Researcher: The target is the UPF0235 protein Enr8_19100 from Planctomycetia: MIDLQPHDHGVLLPVRALPGAKKNELRGEQEGALKVSVTAAPEDGKANKAIVQLLSKQLKLRKSQLEIVSGLTSRQKKVLVARIEMDELREKIAAALQTG

The starting binder is a nanobody: QVQLVESGGGLVQAGGSLRLSCAASGFISDKAWFHWYRQAPGKEREWVAAISRSTGKTHYADSVKGRFTISRDNAKNTVYLQMNSLKPEDTAVYYCNVLIILRNGLVEEYWGQGTQVTVSA

Here is the predicted structure of the unmutated complex.
């Protein structure tokens, strides 16, 4: 289960980043975090930008709703998802992972 | 630096009640959220409840809605979890957590050491 946390402006989404991967994709959950692989290199914020873009696309959110607020240089990050409720974000994550 | 100390855990029969406390030391800005989590043996940690320090807005996991109540006393920097109608599946170590929103928009997170709750059939 992903450990979503409420925030004054939305919901915090814990992310475990896998930079330098073969594909940009959501990789399921691990230890309460959403696993996110991106092809971008880890340095100089490239992976962070790619992570935000992938989350926007896969969760059907606007990029303006998304901001990394913890772990800017760590694989363990927290992403603020603005203007959303916890139940709605859980549903979007479940849908994105179940495409199956 | 913030430190969190939980207390109030123990052994209780099913149907009983317990009240957990989480005392925070150190400075906590108004822009903070307190959480309770729990972890049963052999299971993943599970979020239980949250309360905003500034507004008192609360959130609950579906498994505890109607039975558990989170509350706060900002003057004492203390958060409580009133647990009623306890069931054996509520048996776990309960952890307090605070998430502090900094002026630059980044967040910091602190955890307590946990308090054991055991609910006997």
């Amino acid at each position: 289960m992903i450990d979503l946390q409420p925030h004054d402006h939305g919901v915090l989404l814990p992310v475990r980043a896998l930079p330098g991967a073969k594909k940009n994709e959501l990789r399921g959950e691990q230890e309460g975090a959403l696993k996110v692989s991106v092809t971008a290199a880890p340095e100089d914020g490239k992976a962070n930008k790619a992570i935000v873009q992938l989350l926007s696309k896969q969760l059907k959110l606007r990029k303006s709703q998304l901001e990394i607020v913890s772990g800017l240089t760590s694989r363990q990050k927290k992403v603020l998802v603005a203007r959303i409720e916890m139940d709605e974000l859980r549903e979007k994550i479940a849908a994105a992972l179940q495409t199956g | 630096q913030v430190q969190l100390v939980e207390s109030g855990g123990g052994l209780v029969q099913a149907g009983g009640s317990l009240r957990l406390s989480c005392a925070a030391s150190g400075f906590i800005s108004d822009k903070a959220w307190f959480h309770w989590y729990r972890q049963a043996p052999g299971k993943e940690r599970e979020w239980v409840a949250a309360i905003s320090r500034s507004t008192g807005k609360t959130h609950y996991a579906d498994s505890v809605k109607g039975r558990f109540t989170i509350s706060r006393d900002n003057a004492k920097n203390t958060v409580y979890l009133q647990m009623n109608s306890l069931k054996p599946e509520d048996t776990a170590v309960y952890y307090c957590n605070v998430l502090i929103i900094l002026r630059n928009g980044l967040v910091e997170e602190y955890w307590g050491q946990g308090t054991q709750v055991t609910v006997s059939a």

Where do they meet?

Modeller: Numbering each chain sequentially, the site spans the target's N-terminal loop, including Asp3, Gln5, Pro6, His7 and Asp8, the strand residues Leu12, Val69 and Lys78, and helical Met86. The binder contributes all three CDRs and part of its framework. Every structure and outcome here is a computed prediction, not a measurement.

Researcher: What comes of phenylalanine in place of Lys57 and alanine in place of His59, in the binder's CDR2?

Modeller: Predicted affinity is far lower than for the starting design, and no reliable complex emerges. His59 rests against the target's Pro6, while Lys57 has no stable partner. Losing that ring contact may hurt, but either mutation could be responsible.

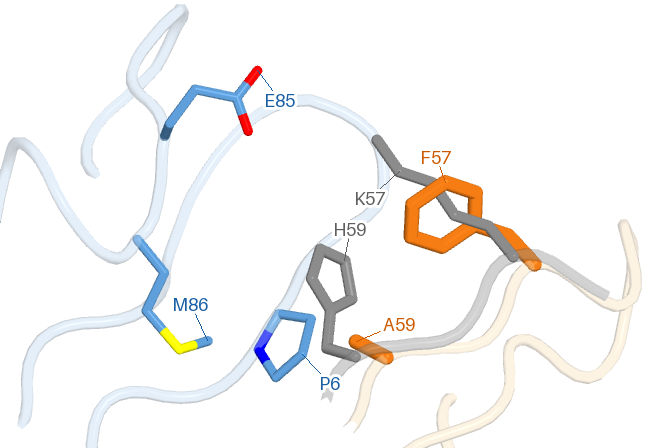
Phenylalanine in place of Lys57 and alanine in place of His59 near the target's Pro6, Glu85 and Met86, with old side chains gray, new ones orange and target residues blue. The close-ups each come from a single predicted structure, whose polar contacts are dashed; the text goes by what most predictions agree on, which may be fewer bonds.

Researcher: And alanine in place of Gly105 with arginine in place of Glu109, in CDR3?

Modeller: This scores far below the start, with its placement uncertain. Gly105 only grazes the target's Val69, but Glu109 hydrogen-bonds to the target's Gln5 and forms a salt bridge with its Lys78. Arginine would put like charges together, a plausible but unisolated cause.

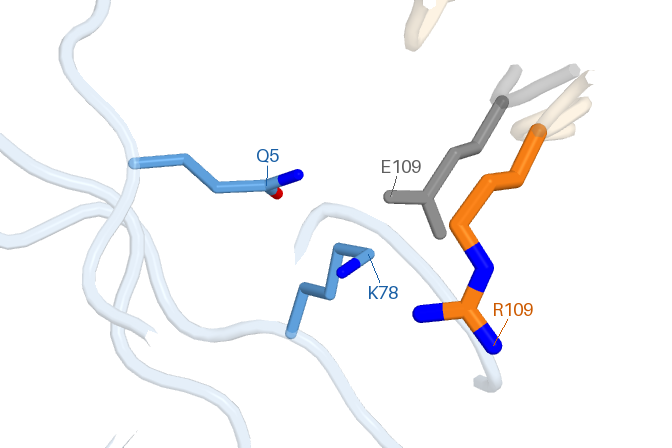
Arginine in place of Glu109, laid onto the earlier pose beside the target's Gln5 and Lys78.

Researcher: What about leucine in place of both Ile101 and Gly105 in CDR3?

Modeller: The pair is predicted to be strongly deleterious, leaving no dependable pose. Ile101 lies against the target's His7 and Asp8. Leucine branches differently there and adds bulk at 105, so either might disturb the loop's fit.

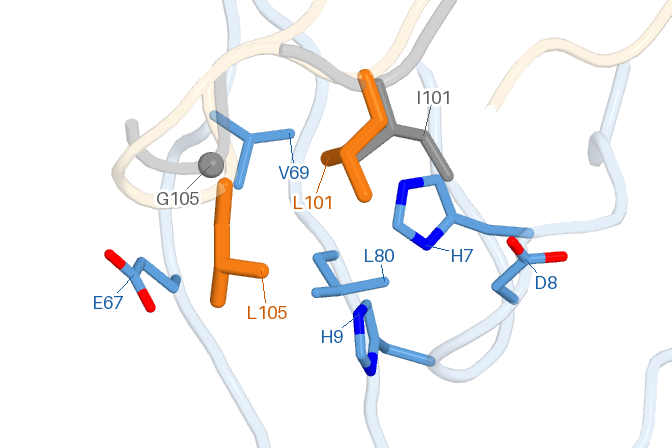
Leucine in place of Ile101 and Gly105, near the target's His7, Asp8 and Val69.

Researcher: How about glycine in place of Asn104 and aspartate in place of Glu109?

Modeller: Predicted affinity is much lower, and the binder's position is unresolved. Asn104 has no lasting target contact, though glycine could loosen CDR3. Aspartate keeps the charge but shortens the reach toward the target's Gln5 and Lys78. The two effects cannot be separated.

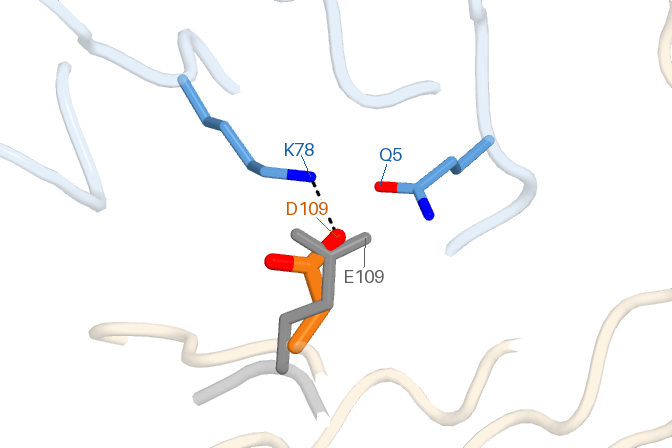
Aspartate in place of Glu109, with the target's Gln5 and Lys78.

Researcher: Take valine in place of Ala50 in CDR2 and lysine in place of Leu106 in CDR3.

Modeller: That design scores far below the start and has no trustworthy pose. Ala50 touches the target's Pro6, and Leu106 its Val69. Valine might crowd the proline, or lysine might put charge against a nonpolar patch.

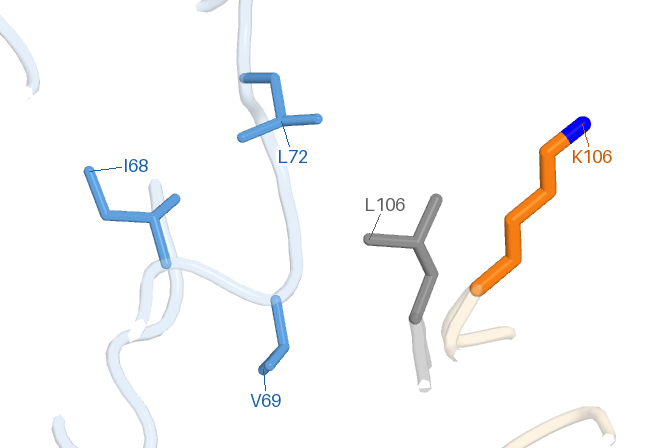
Lysine in place of Leu106, laid onto the earlier pose near the target's Ile68, Val69 and Leu72.

Researcher: In CDR1, what of tyrosine in place of Trp33 and leucine in place of His35?

Modeller: These are predicted to be strongly deleterious, with no credible complex, so the start remains the running best. Trp33 covers the target's Pro6 and His7 and hydrogen-bonds to Asp8, while His35 meets its Gln5 and Pro6. Tyrosine may not reproduce the larger ring's fit, and leucine removes a polar group.

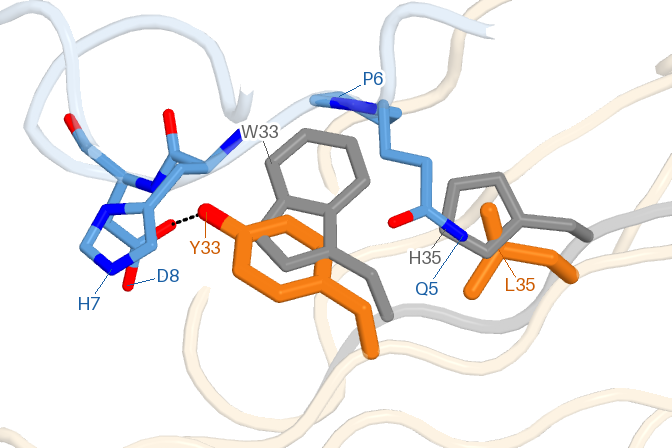
Tyrosine in place of Trp33 and leucine in place of His35, along the target's Gln5, Pro6, His7 and Asp8.

Researcher: What do asparagine in place of Leu99 and threonine in place of Ile101 do in CDR3?

Modeller: Predicted affinity is higher, and both enter the running best. Leu99 leans on the target's Leu12 and Lys78; asparagine keeps the Leu12 contact and hydrogen-bonds to Gln5 and Lys78. Thr101 trades packing against the target's His7 and Asp8 for a hydrogen bond to His7. The binder's Tyr37 also gains one to Asp3. Polar side chains seem to suit these polar partners, though the credit belongs to the pair.

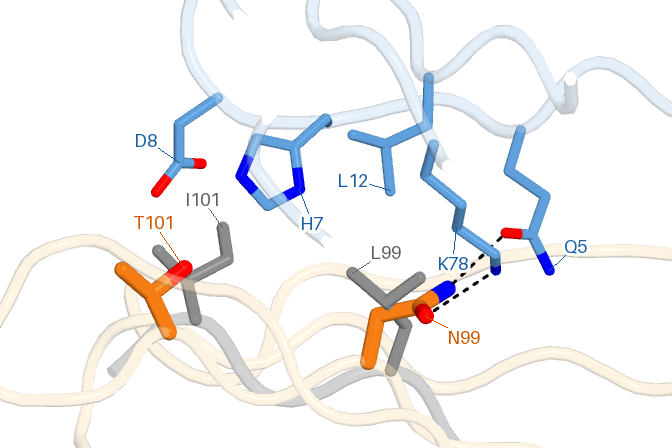
Asparagine in place of Leu99 and threonine in place of Ile101, among the target's Gln5, His7, Asp8, Leu12 and Lys78.

Researcher: On that design, how do asparagine in place of His35 and isoleucine in place of Val107 fare?

Modeller: They score above the running best and are carried forward. In CDR1, the smaller Asn35 only brushes the target's Gln5 and Pro6. In CDR3, Ile107 keeps valine's contacts with the target's His7 and Val69, including a backbone hydrogen bond to Val69, and also reaches Leu12. Tyr37 loses its bond to Asp3. Either reduced crowding at 35 or extra packing at 107 could explain the gain.

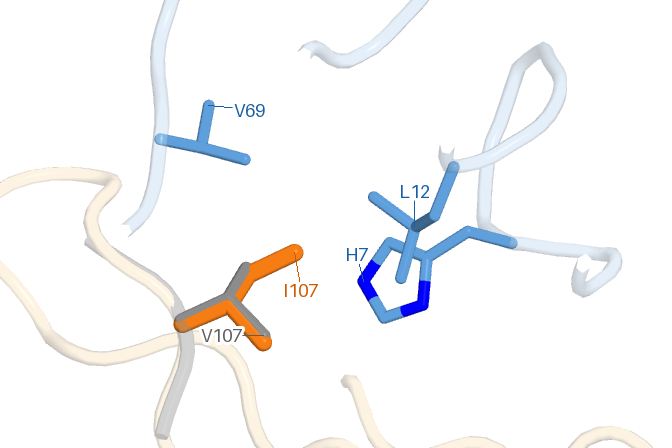
Isoleucine in place of Val107, with the target's His7, Leu12 and Val69.

Researcher: And methionine in place of Asn99 with serine in place of Leu106?

Modeller: Predicted affinity is far lower than for the running best, with no settled pose. Methionine cannot reproduce Asn99's hydrogen bonds to the target's Gln5 and Lys78, and serine offers little to replace leucine against its Val69 and Leu72. Either loss could matter.

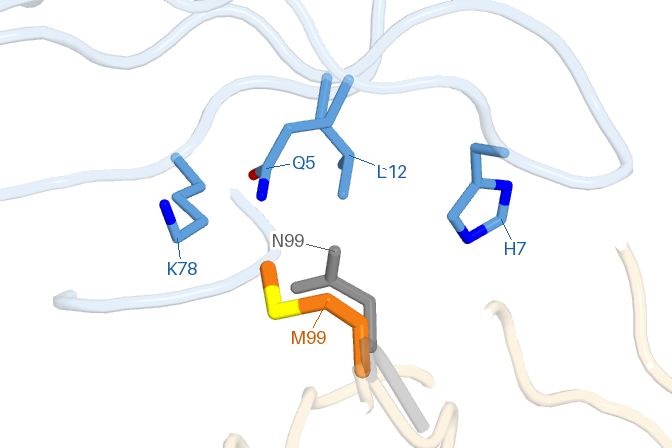
Methionine in place of Asn99, near the target's Gln5, His7, Leu12 and Lys78.

Researcher: What about arginine in place of Ala50 alone?

Modeller: It is predicted to be deleterious. Arginine still meets the target's Pro6, adding contact with Gln5 and a salt bridge with Asp3, and Tyr37 regains its bond. But the binder's Trp33 loses the target's His7 and Asp8, and Trp47 loses Met86. The long side chain apparently shifts the binder, costing more than it adds.

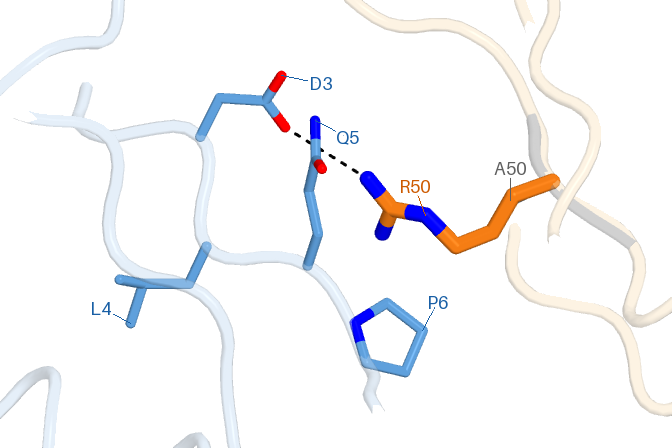
Arginine in place of Ala50 beside the target's Asp3, Leu4, Gln5 and Pro6, with the old binder laid onto the new pose.

Researcher: And serine in place of Asn97, at the base of CDR3?

Modeller: It scores below the running best. Asn97 hydrogen-bonds to the target's Gln5, which serine scarcely reaches. Serine is polar too, but presumably too short to keep that bond.

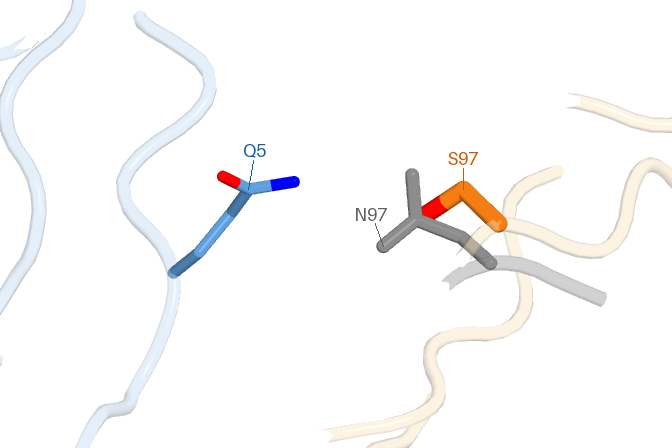
Serine in place of Asn97, with the target's Gln5.

Researcher: What happens with valine in place of Ile107, restoring the original residue?

Modeller: The reversion is predicted to be beneficial and becomes the running best. Valine gives up the target's His7 but keeps Leu12, Val69 and the backbone hydrogen bond, while the binder's Glu109 gains packing against Lys78. The smaller side chain may let CDR3 settle more comfortably. This also points to Asn35 as the source of the earlier paired gain.

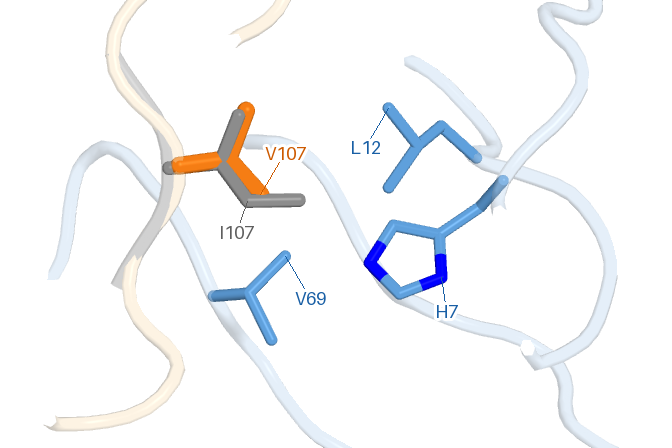
Valine in place of Ile107, with the target's His7, Leu12 and Val69.

Researcher: How does leucine in place of Asn99 go with aspartate in place of Glu109?

Modeller: Predicted affinity is lower. Leu99 retains the target's Leu12 but loses the hydrogen bond to Gln5. Asp109 keeps its Gln5 bond and Lys78 salt bridge but no longer lies along the lysine. Either loss may account for the drop, despite a new contact between the binder's Trp47 and the target's Pro6.

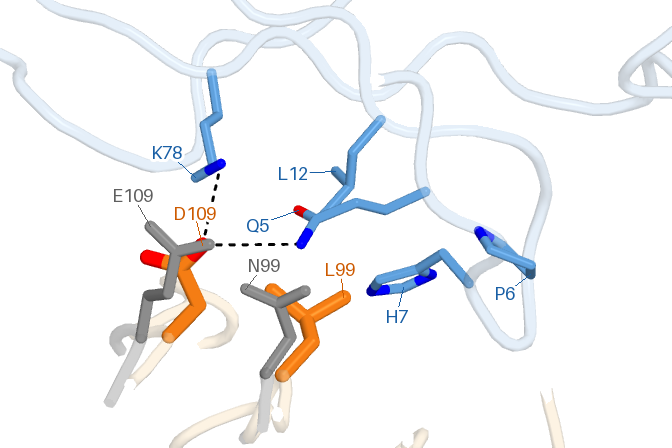
Leucine in place of Asn99 and aspartate in place of Glu109, near the target's Gln5, Leu12 and Lys78.

Researcher: And proline in place of Gly105?

Modeller: It scores far below the running best. Glycine just skims the target's Val69, whereas proline presses against both Glu67 and Val69, so contacts alone do not explain the result. The loop may need glycine's backbone freedom, which would also fit the paired designs with alanine or leucine here.

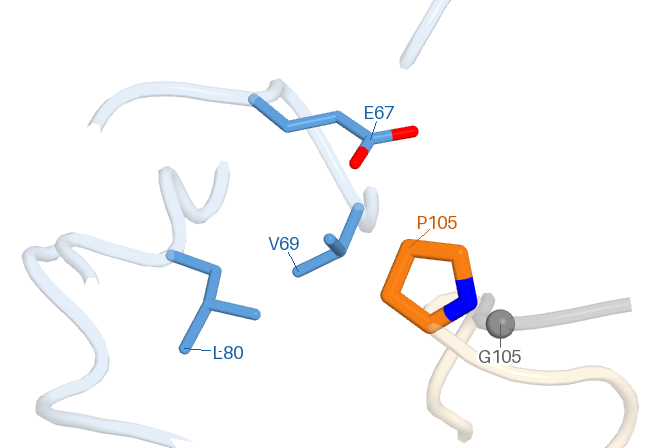
Proline in place of Gly105, near the target's Glu67, Val69 and Leu80.

Researcher: What of methionine in place of Leu106 and serine in place of Glu109?

Modeller: Together they are predicted to be roughly neutral and are not kept. Met106 extends leucine's contact with the target's Val69 to Ser70 and Leu72. Ser109 gives up Gln5 and the salt bridge but hydrogen-bonds to Lys78, as Asn99 now does too. Gains may offset losses, so the salt bridge appears replaceable in this setting.

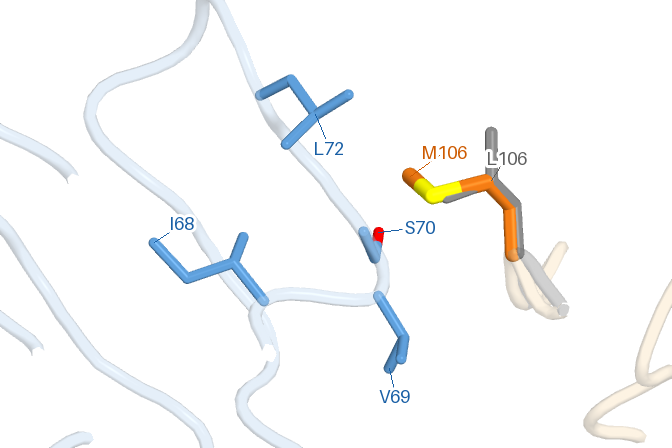
Methionine in place of Leu106, with the target's Ile68, Val69, Ser70 and Leu72.

Researcher: And leucine in place of Asn97 with asparagine in place of Leu106?

Modeller: Predicted affinity is far lower. Leu97 cannot hydrogen-bond to the target's Gln5, and Asn106 hardly meets its Val69. Each seems mismatched to its partner, though their shares of the loss are unknown.

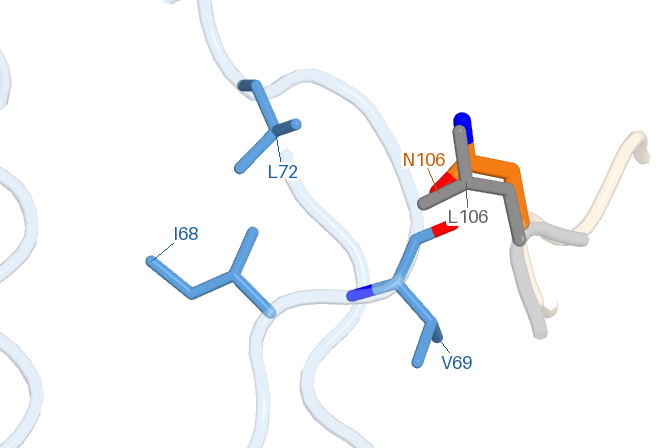
Asparagine in place of Leu106, near the target's Ile68, Val69 and Leu72.

Researcher: Which design is best overall?

Modeller: The one carrying asparagine in place of His35, asparagine in place of Leu99 and threonine in place of Ile101. It scores far above the start, with a confidently predicted interface.

Its sequence is: QVQLVESGGGLVQAGGSLRLSCAASGFISDKAWFNWYRQAPGKEREWVAAISRSTGKTHYADSVKGRFTISRDNAKNTVYLQMNSLKPEDTAVYYCNVNITLRNGLVEEYWGQGTQVTVSA

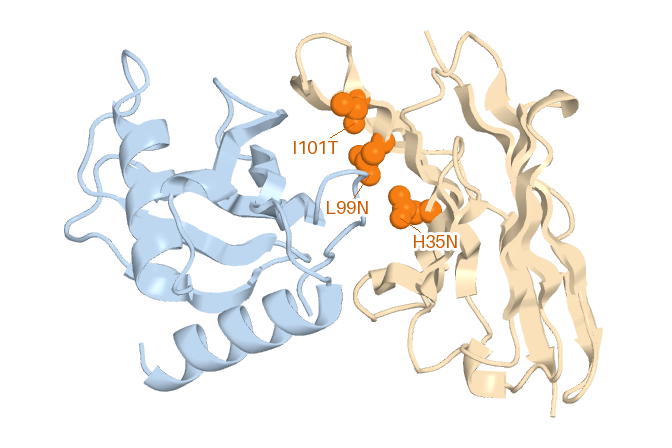
The final complex, with the target pale blue, the binder pale orange and side chains that differ from the start as orange spheres.

Researcher: So what does this target want from a binder?

Modeller: The predictions favor polar partners for the target's Gln5 and His7: the binder's Tyr37, Asn97, Asn99 and Glu109 hydrogen-bond to the former, and Thr101 to the latter. Glu109 also pairs with the target's Lys78, and Arg45 with its Asp3. Around the target's Pro6, they favor the rings of Trp33 and His59 alongside compact Ala50 and Asn35, with Trp47 covering Met86. At the target's Val69, they favor leucine or perhaps methionine at binder position 106, valine at 107 and glycine at 105.

Single mutations argue against arginine at 50, serine at 97, proline at 105 and isoleucine at 107. Paired ones suggest, less firmly, avoiding nonpolar residues at 97 and 99, polar ones at 106 and positive charge at 109.